Q: The target is a type II toxin-antitoxin system RelE/ParE family toxin from Rhizobiaceae.

Target sequence: MAYRLRPSAEGDIYSIMSYIGQKNPRAALAWQDEIFRTFDLLADLPGIGIERTIGRGKLLFFPKDGYLIFFRRSGRHIEILRVLHGARDWGRLFR

Starting nanobody: QLQLQESGPGLVKPSETLSLTCTVSGGPVLRTRRYSGWIRQPPGKGLEWIGHIFFVGFTYYNPSLENRVTISVDTSKNQFSLKLSSVTAADTAVYYCARSRFSFSGEIIIEYRGQGTLVTVSS

Predicted starting complex, target first:
């Protein structure tokens, strides 16, 4: 099974890499490599995500290294919606 | 089979900008978990990373060069480029474009490399 990234998720990844990379550029590289590896895992095993009903749809999320990956099933794919720091008020972003 | 080919002037005057282009064939210029970048080897010295660009467009540069270097991508031509400003004789080197990945142990591994192009900085 494959995954697709929404532009919002791409922007999230860019922002996180910028934040990490300001202090430790090698850590930013390692982080982005690991997050994309995790997307491959979620595409193969979407059932390891935690399911919530939000609004009119179902949302899955998966914790990774202090971040939350938000995704959903979309036909033959999963769609990566957002990647957010776990301490943020992410509930407001999905209202 | 991914192939990389450098192009650009072999001679650059001091204080000017060194400009090179890498044309990628056999695969996309940007790919997840792979990154496109530039390395160089000054005469009689080891390899030095210049910088690289990630799938989401984020760039990372060698701190010793970061105030003079720009790496950019043209996805429509499947190319990425290097600009290094304010060059001096110390920037004379063989320049390579490369495609790399992150090893399991956290090391950068060059998977594909161009043949290299000599750029000489001279009056």
């Amino acid at each position: 099974m494959a995954y697709r990234l929404r532009p919002s998720a791409e922007g999230d990844i860019y922002s996180i890499m910028s934040y990490i990379g300001q202090k430790n550029p090698r850590a930013a590289l390692a982080w982005q490599d690991e997050i994309f590896r995790t997307f491959d895992l979620l595409a193969d095993l979407p059932g390891i995500g935690i399911e919530r009903t939000i609004g009119r749809g179902k949302l899955l999320f998966f914790p990774k290294d202090g971040y939350l990956i938000f995704f959903r099933r979309s036909g033959r794919h999963i769609e990566i919606l957002r990647v957010l720091h776990g301490a943020r008020d992410w509930g407001r972003l999905f209202r | 089979q991914l192939q990389l080919q450098e192009s650009g002037p072999g001679l650059v005057k001091p204080s000017e900008t060194l400009s090179l282009t890498c044309t990628v064939s056999g695969g996309p210029v940007l790919r997840t978990r792979r990154y496109s970048g530039w390395i160089r080897q000054p005469p009689g010295k080891g390899l030095e990373w210049i910088g690289h660009i990630f799938f989401v467009g984020f760039t990372y540069y060698n701190p010793s060069l970061e105030n003079r270097v720009t790496i950019s991508v043209d996805t429509s031509k499947n190319q990425f480029s290097l600009k290094l400003s304010s060059v001096t004789a110390a920037d004379t080197a063989v320049y390579y474009c490369a495609r790399s990945r992150f090893s399991f142990s956290g090391e950068i591994i060059i998977e594909y490399r161009g043949q290299g192009t000599l750029v000489t900085v001279s009056s």

A: All structures and effects described here are computed predictions, and none comes from a binding measurement.

Q: With each chain numbered sequentially, the first step is F58W in the binder's CDR2, where phenylalanine rests against target Y14, M17 and S18. Is the predicted effect on affinity enhancing, neutral or detrimental?

A: Strongly detrimental, by prediction. The variant has no reliable placement on the target, so its contacts cannot be read. Tryptophan's double ring may be too large for this stretch of helix. The starting design remains the parent sequence, on which the next substitution is made.

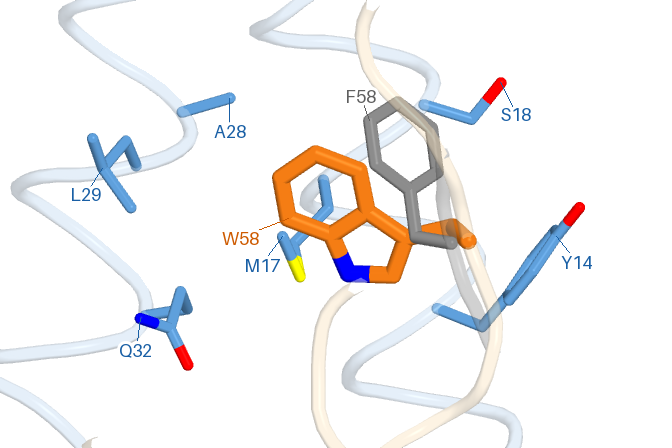
F58W laid onto the parent's pose near target Y14, M17 and S18, with the old side chain gray, the new one orange and target residues blue. Only one of the repeated predictions is pictured each time, with dashes for its possible hydrogen bonds; the text follows the consensus of the predictions, so the two can differ.

Q: Binder F102, in CDR3, lies on target L29, A30 and D33. F102Y: good idea or bad idea for binding?

A: Bad idea; predicted binding drops sharply, and the complex becomes uncertain. Tyrosine adds only a hydroxyl, which suggests that extra length or polarity is unwelcome beside the target's nonpolar L29 and A30. F102 stays.

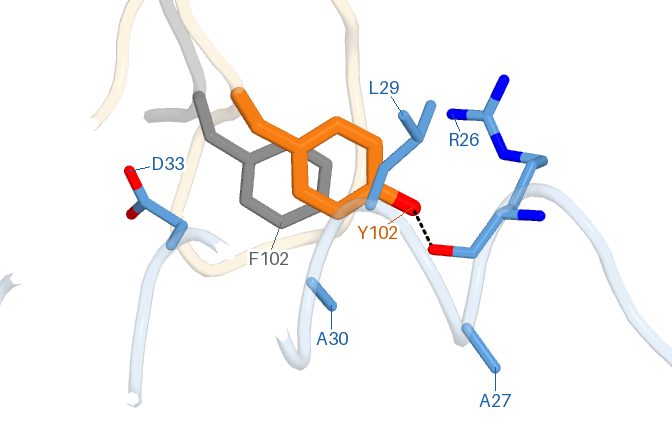
F102Y beside target R26, L29, A30 and D33.

Q: In CDR1, binder T32 touches target F36. Does T32F weaken or strengthen binding?

A: It weakens modelled binding and is dropped. No dependable pose emerges. Two aromatic rings can pack well together, but there may be too little room here for anything much larger than threonine.

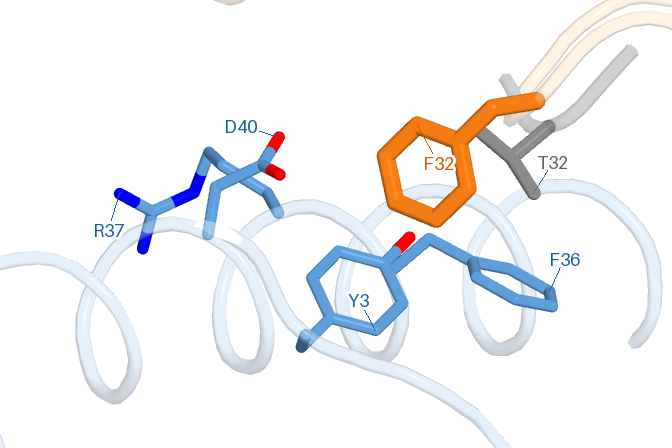
T32F laid onto the parent's pose, with target Y3, F36, R37 and D40.

Q: Binder Y60, in CDR2, leans on target P25. How is binding affected by Y60V?

A: Hardly at all, in the prediction. Valine still reaches target P25, so the aromatic ring seems unnecessary for that contact. With no clear gain, the parent sequence keeps Y60.

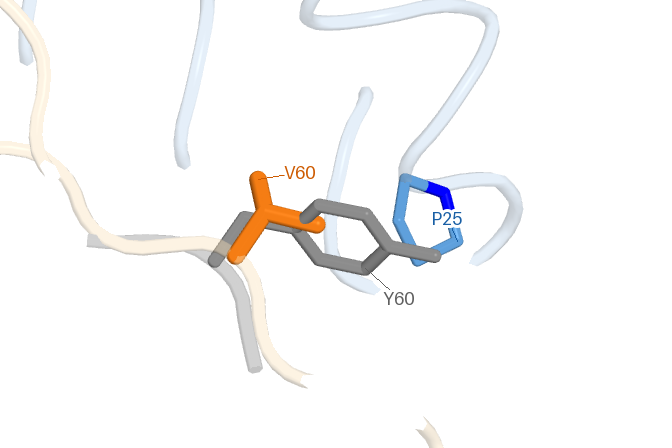
Y60V next to target P25.

Q: Binder V56, also in CDR2, sits among target E10, I13 and Y14. Rate V56Y as positive, negative or null for affinity.

A: Negative, with a large predicted loss and no trustworthy placement. Compact valine probably fits between these neighbouring turns of the target helix, where a long phenolic side chain would be crowded. V56 is retained.

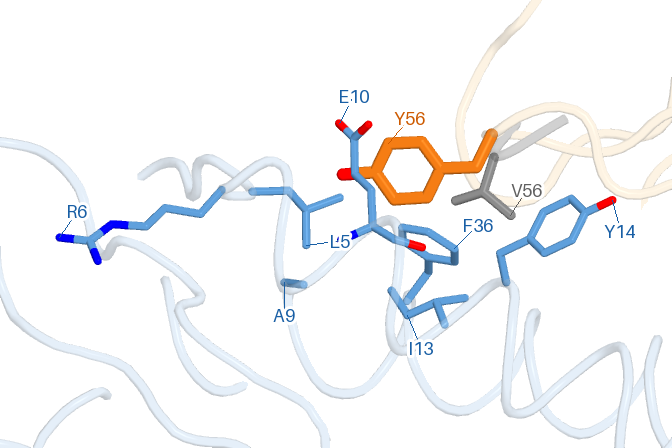
V56Y overlaid on the parent's pose, with target E10, I13 and Y14 among the residues drawn.

Q: Binder R33, in CDR1, forms a salt bridge with target D33, hydrogen-bonds to its backbone and lies against target F36 and R37. Will R33E let the binder engage the target more strongly?

A: No, it is expected to bind much less strongly, and the binder's position becomes unclear. Reversing the charge puts a carboxylate near target D33, so repulsion is a plausible cause. Glutamate also offers a shorter chain for packing. R33 stays.

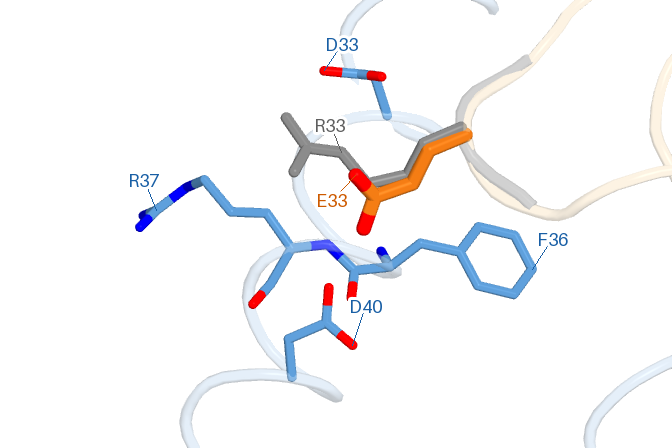
R33E laid onto the parent's pose, with target D33, F36, R37 and D40.

Q: The next step returns to binder F58, on target Y14, M17 and S18. Would you classify F58R as enhancing, neutral or detrimental?

A: Detrimental to predicted affinity, by a wide margin, so F58 remains. Arginine yields no convincing complex. Since both a larger ring and a flexible charged chain fare badly, this patch appears to suit phenylalanine's particular size and nonpolar face.

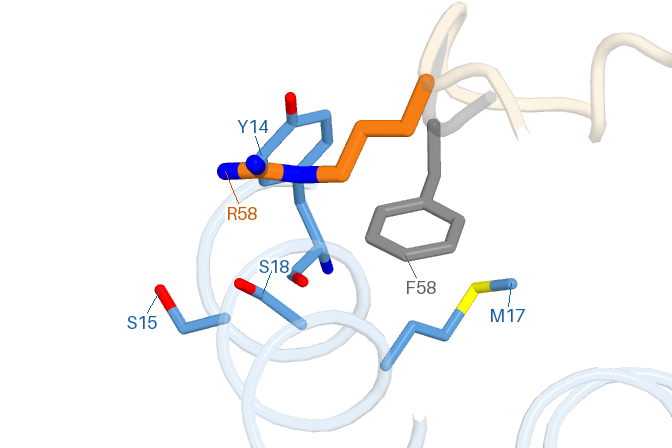
F58R overlaid on the parent's pose, with target Y14, S15, M17 and S18.

Q: What about F102L, replacing the binder ring that covers target L29, A30 and D33? Good idea or bad?

A: Good idea; predicted affinity rises, and this variant becomes the parent sequence. Leucine packs against target L29 and D33. It gains no new partner, so the contacts alone do not explain the improvement. Alongside the tyrosine result, it suggests that a smaller, nonpolar side chain fits more comfortably.

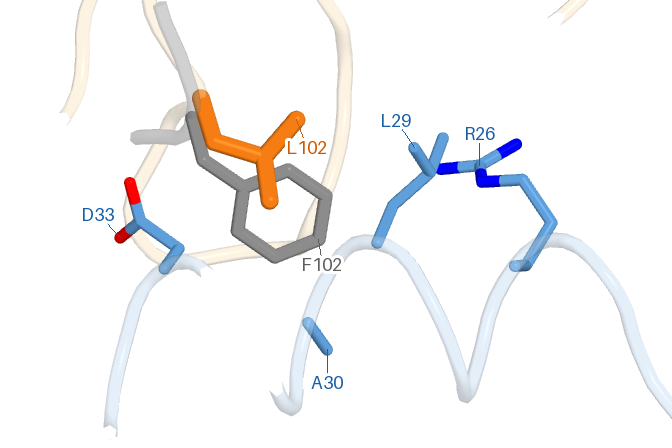
F102L with target R26, L29, A30 and D33.

Q: Binder E107, in CDR3, only grazes target R26. Does E107W strengthen or weaken binding?

A: It greatly weakens computed binding, leaving no credible pose. So light a contact hardly accounts for the loss. Glutamate may provide a favourable charge near target R26, or tryptophan may disturb the binder's loop. E107 is kept.

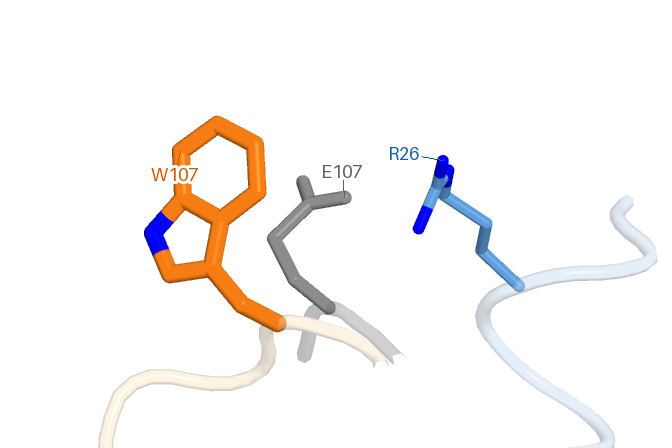
E107W beside target R26.

Q: In the current parent sequence, binder T32 hydrogen-bonds to target Y3 as well as touching target F36. How does T32L affect binding?

A: Very negatively, according to the prediction, and the arrangement of the chains is left unresolved. Leucine is bulkier and lacks the hydroxyl needed for that hydrogen bond; either difference could matter. T32 stays.

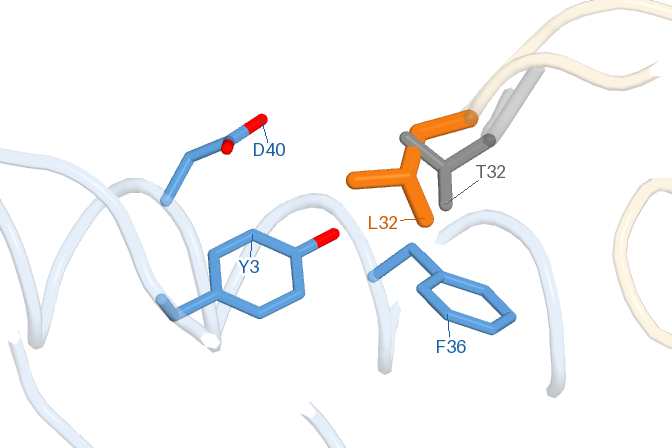
T32L laid onto the parent's pose, with target Y3, F36 and D40.

Q: Binder G57, in CDR2, makes marginal contact with target Y14. Is G57Y positive, negative or null for affinity?

A: Heavily negative in the prediction, so glycine remains. The variant cannot be placed with confidence. Glycine allows backbone shapes that other residues resist, and here it may help the loop present binder V56 and F58 to the target. Tyrosine could also simply lack room.

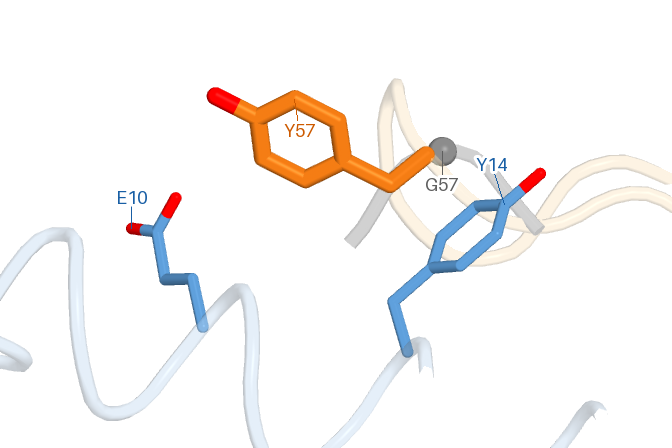
G57Y overlaid on the parent's pose, with target E10 and Y14.

Q: T32Y changes the binder threonine that bonds to target Y3 and contacts target F36. Will the binder engage more strongly?

A: No, modelled binding is far weaker, with no reliable pose, and the substitution is set aside. Tyrosine has a hydroxyl but carries it much farther from the backbone. Phenylalanine, leucine and tyrosine all lose to threonine, which points to size as the shared problem.

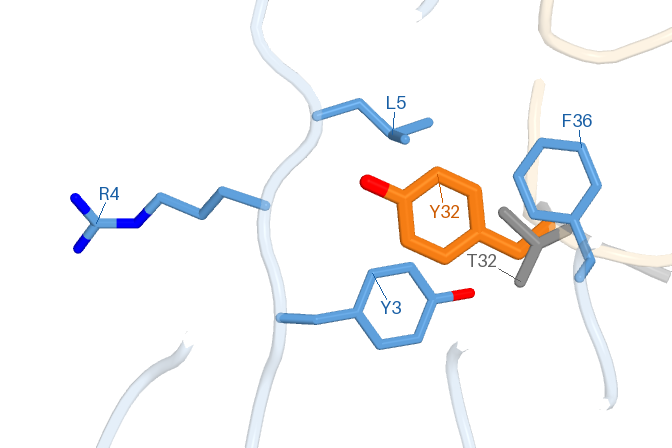
T32Y with target Y3, R4, L5 and F36.

Q: Binder Y60 still rests on target P25. Classify the effect of Y60Q: enhancing, neutral or detrimental?

A: Enhancing for predicted affinity, so Q60 joins L102 in the parent sequence. Glutamine hydrogen-bonds to the backbone of target P25, while binder Y35 loses its hydrogen bonds to target Q32 and D33. Proline's carbonyl can accept a bond from the glutamine amide. That may explain why glutamine helps where valine, which only preserves packing, makes little difference.

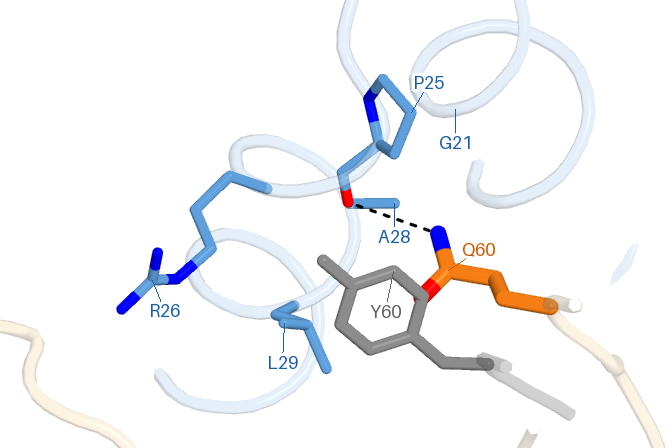
Y60Q with target G21, P25, R26, A28 and L29.

Q: Binder F54, in CDR2, presses against target M17, L29 and Q32. Is F54V a good idea or a bad one for binding?

A: A good one; computed affinity improves, and V54 is carried forward. Valine keeps the contacts with target M17 and Q32, while binder H52 now meets target L29. Binder Y35 gains packing and a hydrogen bond with target D33, although binder R33 loses its salt bridge to that residue. The smaller side chain may let its neighbours settle closer to the target.

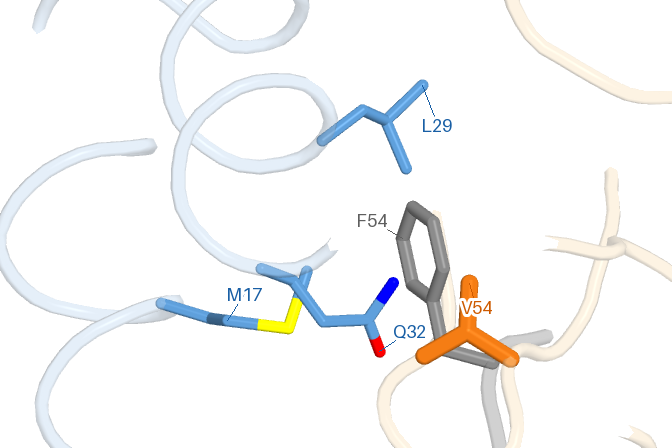
F54V among target M17, L29 and Q32.

Q: Binder G106, in CDR3, uses its backbone to hydrogen-bond to target R26. Does G106D weaken or strengthen binding?

A: Neither; predicted binding is steady, and the parent sequence keeps G106. Aspartate preserves the backbone bond but forms no salt bridge with target R26. Elsewhere, binder R33 loses touch with target R37. A bond made through the main chain probably explains why either residue serves.

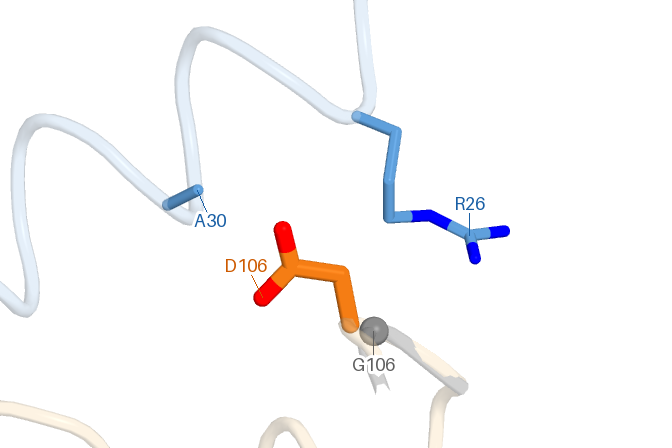
G106D beside target R26 and A30.

Q: Binder V54 now contacts target M17 and Q32. How is binding affected by V54S?

A: Negatively, with a steep predicted fall and no well-defined complex. Shrinking this position seems to help only so far: serine is polar and probably offers too little nonpolar surface to the target's methionine. V54 stays.

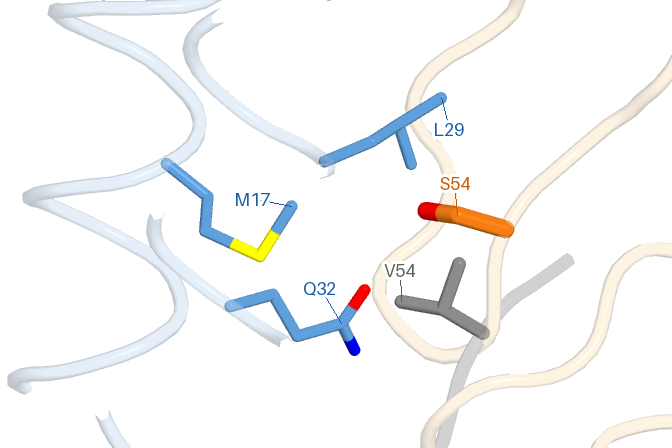
V54S with target M17, L29 and Q32.

Q: Take the same binder valine, against target M17 and Q32. How do you rate V54Y for affinity: positive, negative or null?

A: Negative, and the predicted loss is large, so valine is retained. Tyrosine touches target M17, L29 and Q32. Binder R33 trades packing on target D33 for a salt bridge, and binder L102 and I108 gain contacts with target D33 and L29, respectively. However, binder Y35 loses its packing and hydrogen bond with target D33. As with phenylalanine, a ring here may prevent the fit that valine allows, and the hydroxyl may add a further cost.

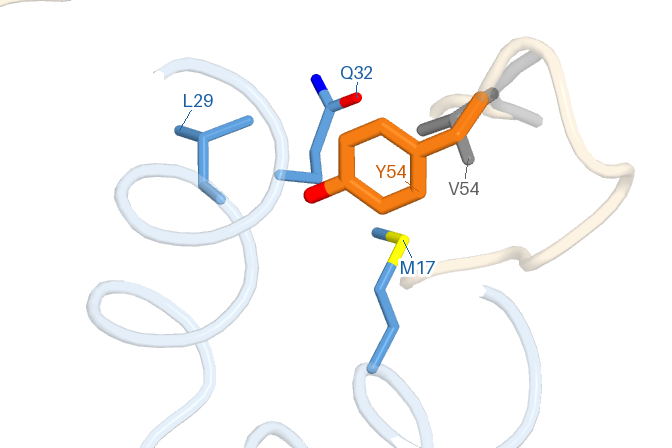
V54Y with target M17, L29 and Q32.

Q: Which design comes out best overall?

A: The one carrying F54V, Y60Q and F102L. It has a confidently modelled interface and is predicted to bind far better than the starting nanobody.

Its sequence: QLQLQESGPGLVKPSETLSLTCTVSGGPVLRTRRYSGWIRQPPGKGLEWIGHIVFVGFTQYNPSLENRVTISVDTSKNQFSLKLSSVTAADTAVYYCARSRLSFSGEIIIEYRGQGTLVTVSS

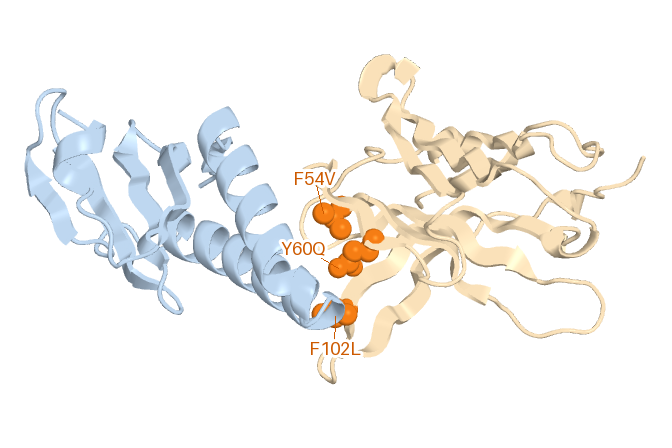
The whole final complex, with the target pale blue, the binder pale orange and the side chains changed by F54V, Y60Q and F102L as orange spheres.

Q: What does this target want from a binder?

A: The predictions favour closely sized nonpolar side chains against its helices. In CDR2, binder V54 meets target M17 and Q32, binder V56 meets target E10, I13 and Y14, and binder F58 covers target Y14, M17 and S18. In CDR3, binder L102 lies on target L29 and A30. Binder H52, F55 and I108 add packing on target L29, F36 and R26, respectively, though no substitution tests them.

Around that packing, the favoured design has hydrogen bonds from binder Q60 to the backbone of target P25, from binder Y35 to target D33, and from the backbone of binder G106 to target R26. The predictions also favour keeping the binder's small T32 and G57, its E107, and its R33 along target D33, F36 and R37, even without the salt bridge.

They argue against added bulk at binder positions 32, 56, 57 and 107, aromatic rings at 54 and 102, serine at 54, tryptophan or arginine at 58, and glutamate at 33.